# Tuning a minibinder against lumazine synthase

The target was 6,7-dimethyl-8-ribityllumazine synthase, an enzyme of riboflavin biosynthesis, from a Dehalococcoidia bacterium.

Target sequence, possibly one domain of the protein: MTEIAPDSNGEGLRVCIVVAEWNAFVTHKLLEGAKSGLRENGVQSDDITIAWVPGSFEVPAATRWSAESGRFDAVIALGTVIKGETDHYEHIASQAAAGIMETSQATGVPVVFGVLTCETPEQALDRAGGTQGNKGEEAATAAIQMARLRQRLA

The starting design was a 90-residue minibinder: GKHFSESEVVRVLIEIDPALEDFLKFIKENDPEAYDYMMDEMEALSPEYLLKAAQELRNFYRWVKKNGMTAKKAIFVAKAIVEFYADLDQ

Predicted complex (target, then binder):
């Protein structure tokens, strides 16, 4: 029996962060958490690319372009969808998650889902460096671990 | 340094959405210290970032009117919005 332990060593990894502009006061906090998580685990600043998109609905497309480019070992998708902002809340959240999952399966490049789906703006702040930690930082750690796991299994 | 007086900040917010006058009054009535803090921060914003803060406060207050929120939570989020643009402007 062989067990592959989690590997959070990010040295030499190239990572793209796709981040939505909508709800900037939350998504910038997610981005700072992701950048911190990558750098704390050894990813060099020159190996981090940040791509801004208008909103969470546009995240899957940019994620796909990043994953297909061959330039990145992992992609992190960041955004915030708050219930009641639009009649499309559940649809946007569902389509973003599905598009990200499909991208990872189609390209073999790990894509980590860090799009917050919250009932209130306060809940979003709580998860973007507030009382519930930072989901961007968690996404960065997961991205590194998946990139390393792929290297071991591929 | 400050770029705006309190009355100028209020005028900018009202120009973005007249409903923001009601929101400012609500904040002042429920938490005068939060009101003073937010006004001090907004008075120091550059014109560009004051406009952005006002637009985000408008979007948030519209959400509050549609969905409801306690005064404490609404003021917490409003402060977070202003603080974000103050930090970004540095």
């Amino acid at each position: 029996m062989t067990e592959i332990a989690p590997d959070s060593n990010g040295e030499g990894l190239r990572v793209c962060i796709v981040v939505a502009e909508w709800n900037a006061f939350v998504t910038h906090k997610l981005l700072e958490g992701a950048k911190s998580g990558l750098r704390e685990n050894g990813v060099q600043s020159d190996d981090i690319t940040i791509a801004w998109v208008p909103g969470s609905f546009e995240v899957p497309a940019a994620t796909r372009w990043s994953a297909e480019s061959g330039r990145f070992d992992a992609v992190i998708a960041l955004g915030t969808v708050i219930k009641g902002e639009t009649d499309h809340y559940e649809h946007i959240a569902s389509q973003a998650a599905a598009g990200i999952m499909e991208t990872s399966q189609a390209t073999g490049v790990p894509v980590v889902f860090g799009v917050l789906t919250c009932e209130t703006p306060e809940q979003a702040l709580d998860r973007a460096g507030g009382t519930q930690g930072n989901k961007g930082e968690e996404a960065a750690t997961a991205a590194i671990q998946m990139a390393r796991l792929r290297q071991r299994l591929a | 340094g400050k770029h705006f007086s309190e009355s100028e900040v209020v005028r900018v917010l009202i120009e973005i959405d007249p409903a923001l006058e009601d929101f400012l009054k609500f904040i002042k009535e429920n938490d005068p210290e939060a009101y003073d803090y937010m006004m001090d921060e907004m008075e120091a914003l550059s014109p560009e970032y004051l406009l952005k803060a006002a637009q985000e406060l408008r979007n948030f207050y519209r959400w509050v009117k549609k969905n409801g929120m306690t005064a404490k939570k609404a003021i917490f989020v409003a402060k977070a919005i202003v603080e974000f643009y103050a930090d970004l402007d540095q």

The site on the target combined a hydrophobic patch, formed by F25, P121 and L125, with more polar surroundings. These included H28, the acidic E122 and D126, and a loop running through K83, G84 and E85.

The binder approached with helices 4 and 5. Its F60, V77, A80 and I81 covered the patch, while its W63 and K66 hydrogen-bonded to the loop's backbone. All structures and binding outcomes here were computed, not measured. Each trial mutated the best design so far, called the parent, and residues below belong to the binder unless marked as the target's.

Trial 1. With F60V+V77R+F84E swapped in, the design ended up a far weaker predicted binder. In the parent, F60 touched target P121, V77 nestled among target F25, P121, E122 and L125, and F84 lay against target A24, F25 and H28. The variant could not be placed reliably. Forcing a long, charged arginine into valine's mostly nonpolar space was a plausible cause, though the other mutations may have contributed.

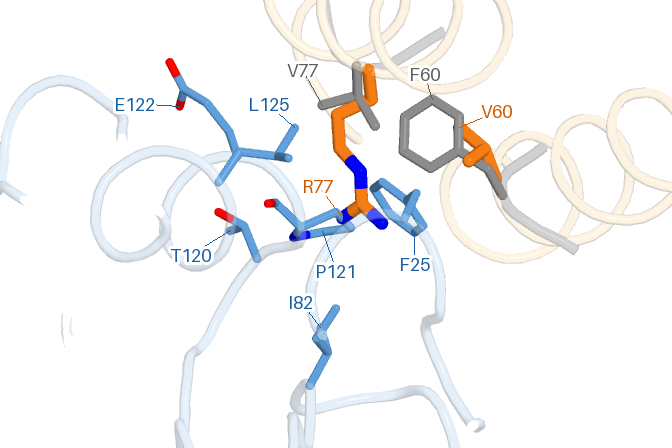
V77R and F60V overlaid on the parent's pose near target F25, P121 and L125, with old side chains gray, new ones orange and target residues blue. These views use one predicted model apiece and draw its polar contacts as dashes; the text goes by what most predictions agree on, which may be fewer bonds.

Trial 2. W63H+V77R+F84L likely made the design a much looser binder than the parent, according to the prediction. W63 had spanned target I82, G84, E85, T120 and P121 and hydrogen-bonded to the backbone of target K83. No dependable complex emerged. Histidine probably could not cover tryptophan's footprint, but V77R was present again, so the blame could not be divided.

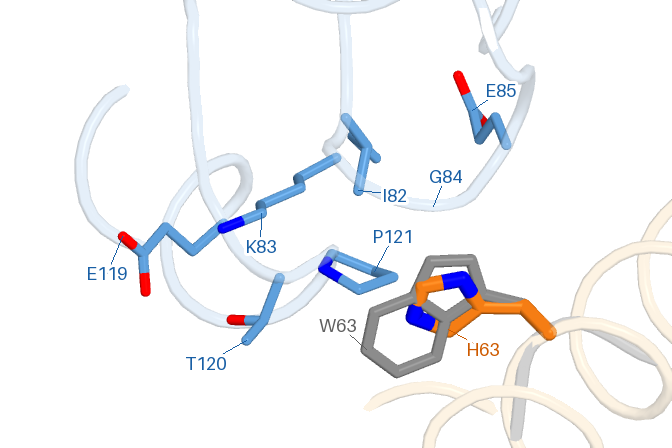
W63H laid onto the parent's pose, beside target I82, K83, G84 and P121.

Trial 3. When introduced into this binder, R11K+E33K+F76K had essentially no effect on predicted binding. Positions 11 and 33 made no lasting contact with the target. On helix 5, K76 gave up phenylalanine's contact with target L125 but formed salt bridges with target E122 and D126. Charge pairing may have compensated for the lost packing, and the starting design remained the parent.

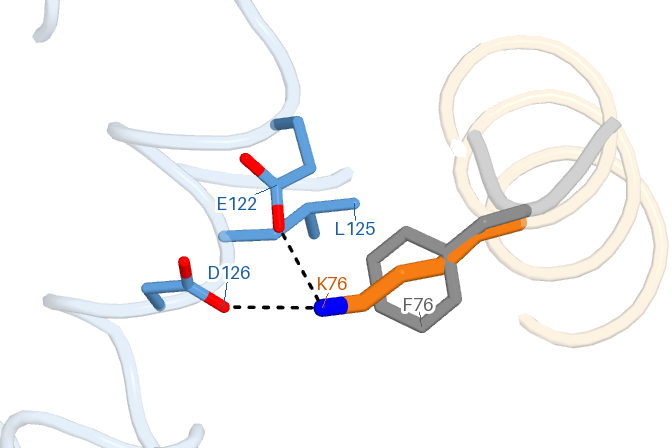
F76K beside target E122, L125 and D126.

Trial 4. For K73E+F76Y+F84S, the computed verdict was binding about level with the parent's. E73 brought a negative charge close to target E122, while Y76 kept the ring's contacts with target E122 and L125. The small S84 lost target A24 and H28 but hydrogen-bonded to the backbone of target F25, and L88 picked up target H28. Gains and losses may have cancelled, and none of the mutations was kept.

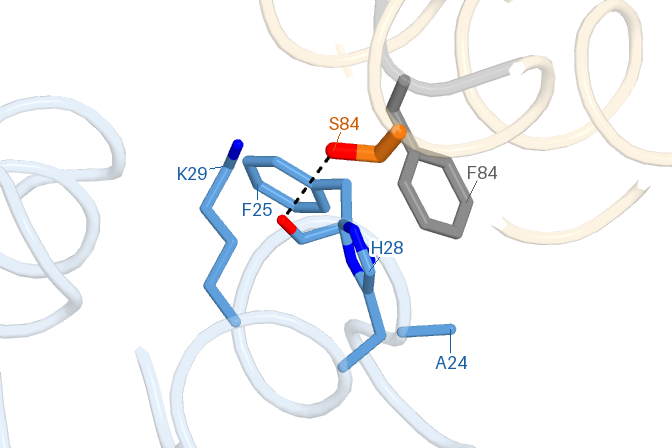
F84S with target A24, F25, H28 and K29.

Trial 5. In the model, A19S+F76Y+F84N appeared to leave the design far better at binding. Position 19 lay off the interface, Y76 preserved the old contacts, and N84 stayed against target F25 and H28 while releasing target A24. On helix 4, E56 now met target A24 and hydrogen-bonded to the backbone of target A24 and F25. Removing the bulky ring at 84 may have helped E56 settle there, although serine had not done so in trial 4, and no mutation was tested alone. This design became the parent.

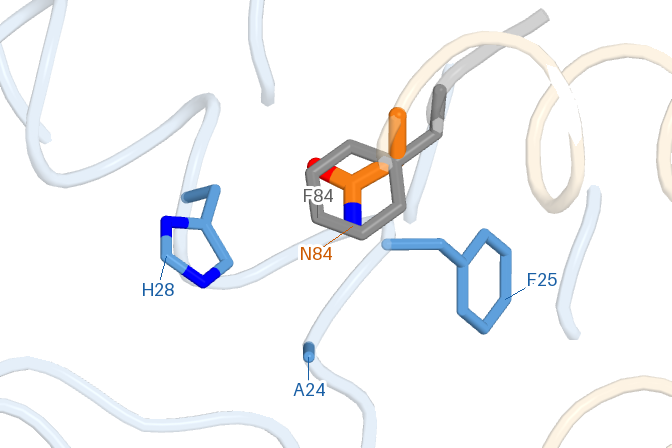
F84N next to target A24, F25 and H28.

Trial 6. Swapping in E56L+V77S+A80V gave a much weaker predicted binder, with no trustworthy pose. Leucine could not reproduce the hydrogen bonds of the E56 carboxylate. Serine at 77 put a hydroxyl where valine had met the hydrophobic patch, and valine at 80 added bulk where alanine had fitted against target L125. Any of these could have hurt.

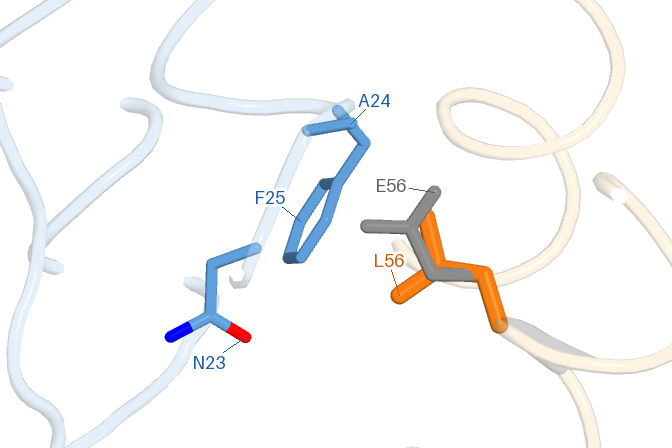
E56L superimposed on the parent's pose near target N23, A24 and F25.

Trial 7. S19E+E41Q+A44D was predicted to make binding neither tighter nor looser. These positions on helices 2 and 3 had no persistent target contact before or after, which probably explained their tolerance of altered charge. The result also suggested that serine at 19 was not essential to the gain in trial 5.

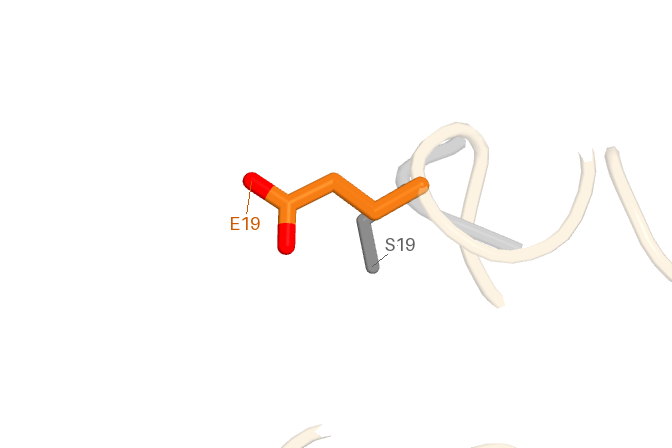
S19E, with no target residue near enough to draw.

Trial 8. Introducing K2H+E41K+Y76K left modelled binding about the same. Only position 76 touched the target, and lysine again exchanged contact with target L125 for salt bridges to target E122 and D126. Either an aromatic ring or a positive charge seemed to suit this spot, where nonpolar and acidic surfaces met. The parent kept its tyrosine.

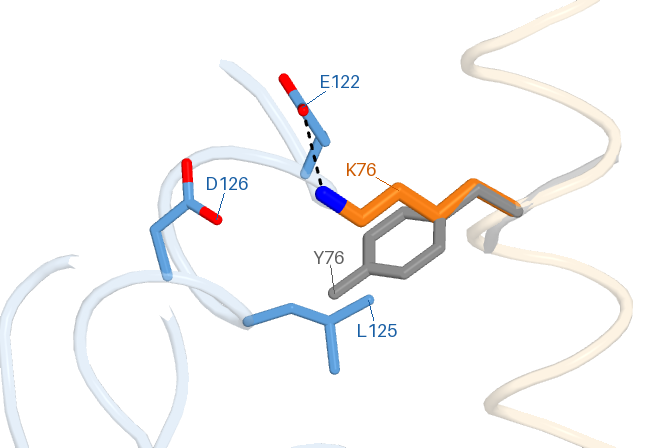
Y76K alongside target E122, L125 and D126.

Trial 9. The call on E56I+N59W+W63K was sharply weakened predicted binding, and the variant found no convincing position on the target. Isoleucine removed the hydrogen-bonding group at 56, and lysine replaced the broad W63 ring that had lain against target I82 and P121. N59 had only grazed target W22, so tryptophan there might have been crowded. The three effects could not be separated.

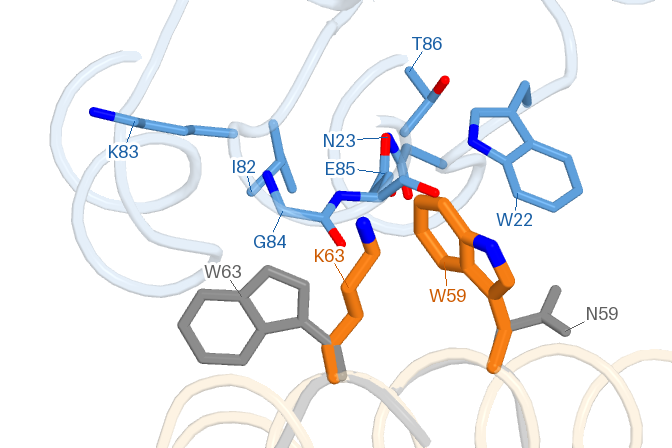
W63K and N59W placed on the parent's pose, near target W22, I82, K83 and G84.

Trial 10. As modelled, K66R+V77A+I81A appeared to leave the design far worse at binding. K66 had hydrogen-bonded to the backbone of target G84, while V77 and I81 both leaned on target F25. No reliable pose remained to inspect. Since arginine keeps lysine's charge and can still donate hydrogen bonds, the likelier explanation was that two alanines left the hydrophobic patch poorly covered.

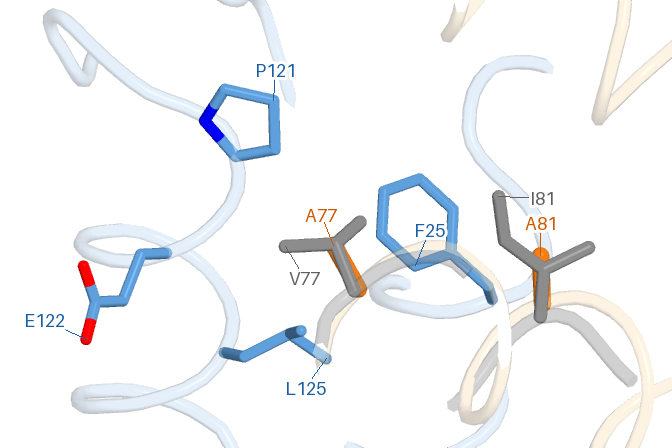
V77A and I81A with target F25, P121, E122 and L125.

Trial 11. With D17N+M39I+T70N swapped in, the design was predicted to bind much like the parent. Positions 17 and 70 sat in loops and position 39 in helix 3. Neither the old nor the new side chains engaged the target consistently, and the mutations were not carried forward.

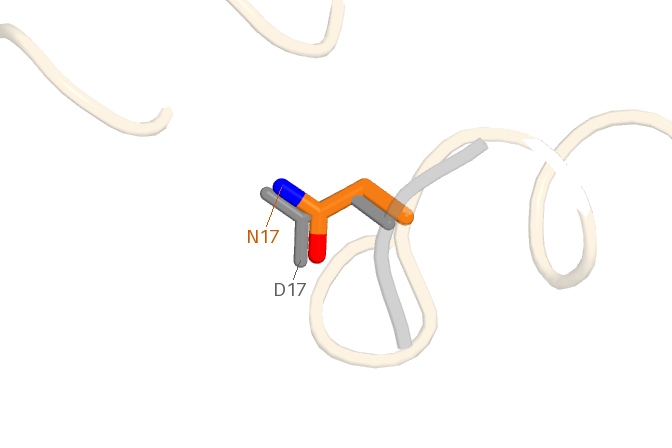
D17N, with no target residue within drawing distance.

Trial 12. I14K+M69S+N84L likely made the binder neither tighter nor looser in the model. Position 14 was off the interface, and S69 lost only glancing contacts with target T120, P121 and E122. L84 touched target A24, F25 and H28, as the original phenylalanine had. Position 84 therefore did not seem to require a polar residue, and freeing target A24 could not by itself explain trial 5.

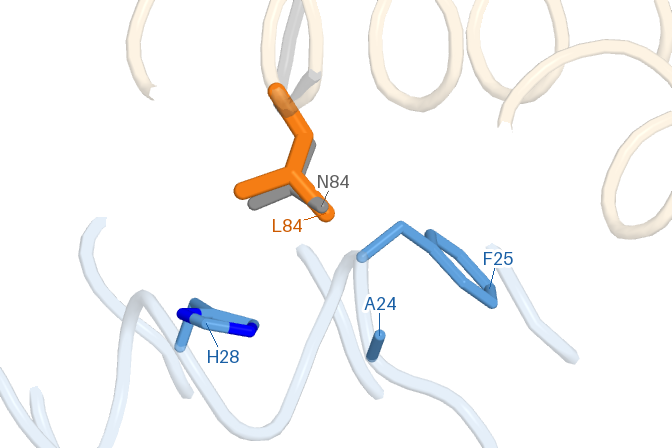
N84L beside target A24, F25 and H28.

Trial 13. Once introduced, Y76V+Y85L+L88N severely impaired predicted binding. V76 no longer reached target E122 or L125, and L85 lost tyrosine's faint contact with target A24. Both N88 and N84 gained hydrogen bonds to target H28, but E56 lost its backbone bonds to target A24 and F25, along with its packing on the former. The mutations may have shifted how the binder sat, disturbing a residue that was itself unchanged.

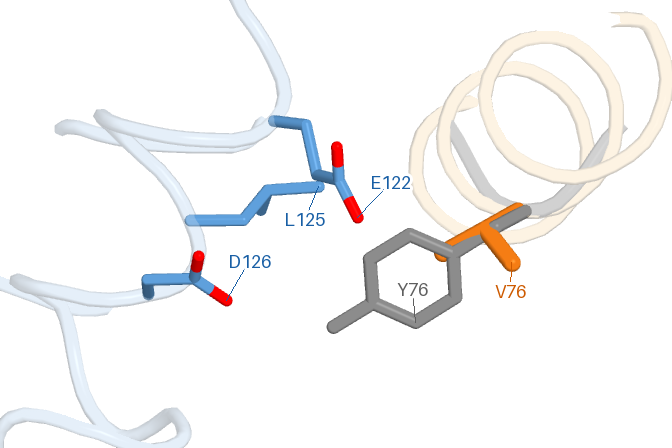
Y76V with target E122, L125 and D126.

Trial 14. For K66G+K73W+Y76W, the prediction was greatly weakened binding. Glycine lost the hydrogen bond to target G84, and W73 still touched target E122 but could not keep the salt bridge that K73 made in this parent. W76 retained tyrosine's partners, while V77 lost contact with target E122. A new salt bridge between K52 and target E21 was apparently too little to offset the two lost lysine interactions.

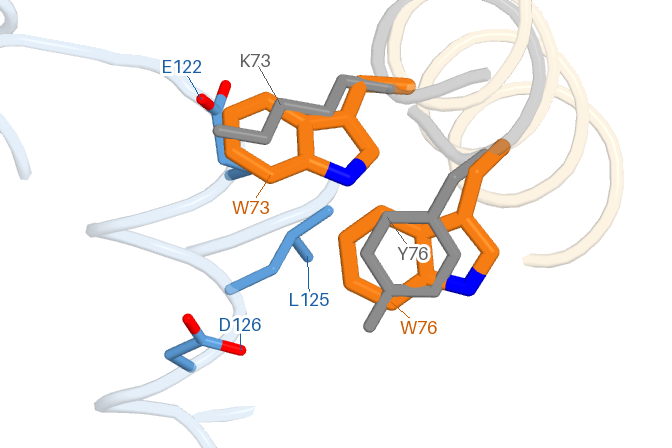
Y76W and K73W near target E122, L125 and D126.

Trial 15. In the model, E56D+N67G+A80E appeared to make the design much worse at binding. Aspartate, one methylene shorter than glutamate, only brushed target A24 and F25 and lost both backbone hydrogen bonds. G67 gave up a slight contact with target G84 and may have loosened helix 4. E80 stayed against target L125 and added a salt bridge to target K29, which did not rescue the design.

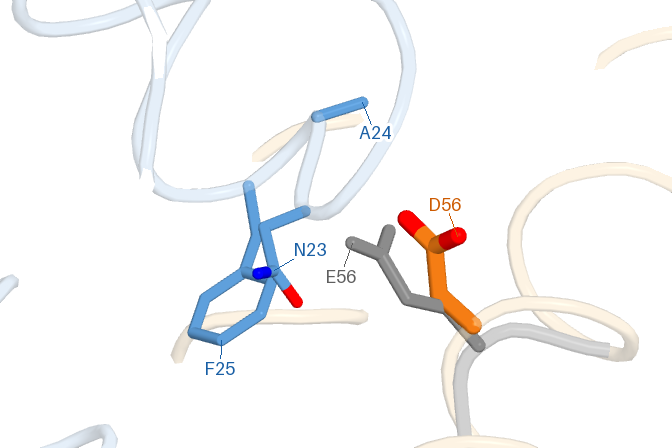
E56D next to target N23, A24 and F25.

Trial 16. Swapping in E56D+N67H+M69L produced a far weaker predicted binder. D56 again fell short of the backbone bonds. H67 settled against target G84, but W63 lost its contact with that glycine and K66 its hydrogen bond, while L69 made no stable contact. Two poor results sharing E56D suggested that reach mattered at 56 and charge alone was insufficient, though both carried other mutations.

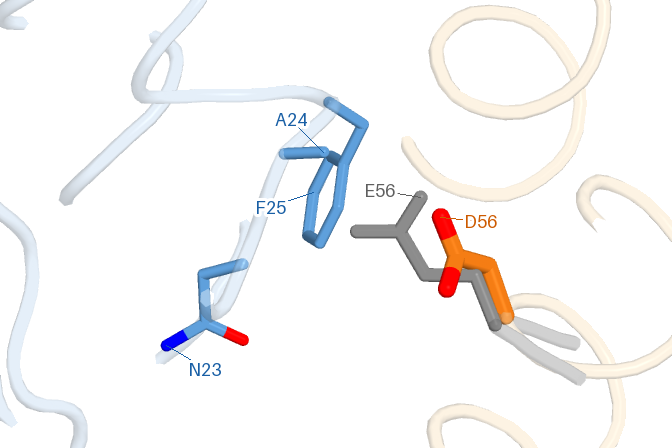
E56D in this variant, with target N23, A24 and F25.

Trial 17. L51R+F60I+A86S likely made the design a tighter binder than the parent, by the model's estimate. Positions 51 and 86 had no regular target contact. I60 kept phenylalanine's contact with target P121 and added target F25, while M69 now rested on target P121 and N84 hydrogen-bonded to target H28. The branched isoleucine may have fitted the patch better than the flat ring, although it was not tested alone. All three mutations were kept.

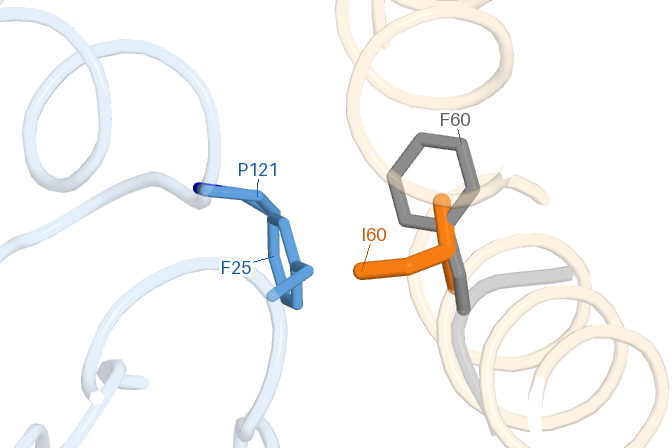
F60I with target F25 and P121.

The best design came from trial 17 and carried A19S+L51R+F60I+F76Y+F84N+A86S. It was predicted to bind far better than the starting design, with a confidently modelled interface.

Final sequence: GKHFSESEVVRVLIEIDPSLEDFLKFIKENDPEAYDYMMDEMEALSPEYLRKAAQELRNIYRWVKKNGMTAKKAIYVAKAIVENYSDLDQ

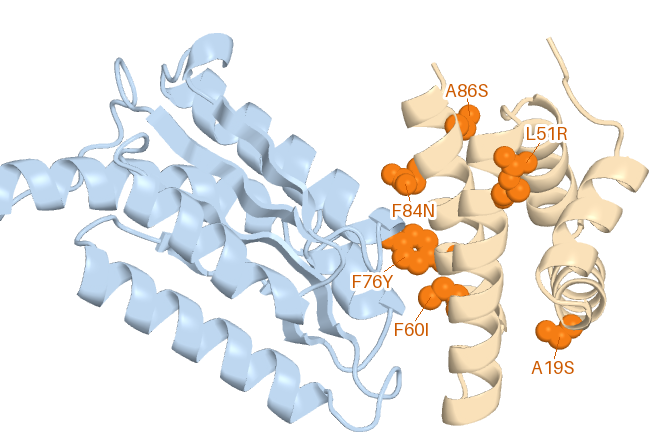
The final complex, with the target pale blue, the binder pale orange and side chains that differ from the start as orange spheres.

Against this target, the predictions favored a closely fitted hydrophobic center, with I60, V77, A80 and I81 covering target F25, P121 and L125. Around it, they favored a glutamate at 56 long enough to reach the backbone of target A24 and F25, a broad tryptophan at 63 against target I82 and P121, and lysines at 66 and 73 for the backbone of target G84 and the charge of target E122. Because mutations always came in groups, these preferences remained inferences.

The edges allowed more choice. Position 76 accepted phenylalanine, tyrosine or lysine, and the stronger predicted binders held a medium-sized asparagine or leucine at 84, beside target H28. The changes to avoid, judging by the combinations that fared worst, were making 77 charged, polar or smaller, trimming I81, replacing the W63 ring, shortening E56 or making it nonpolar, removing both interface lysines, and swapping Y76, Y85 and L88 together for smaller or more polar residues.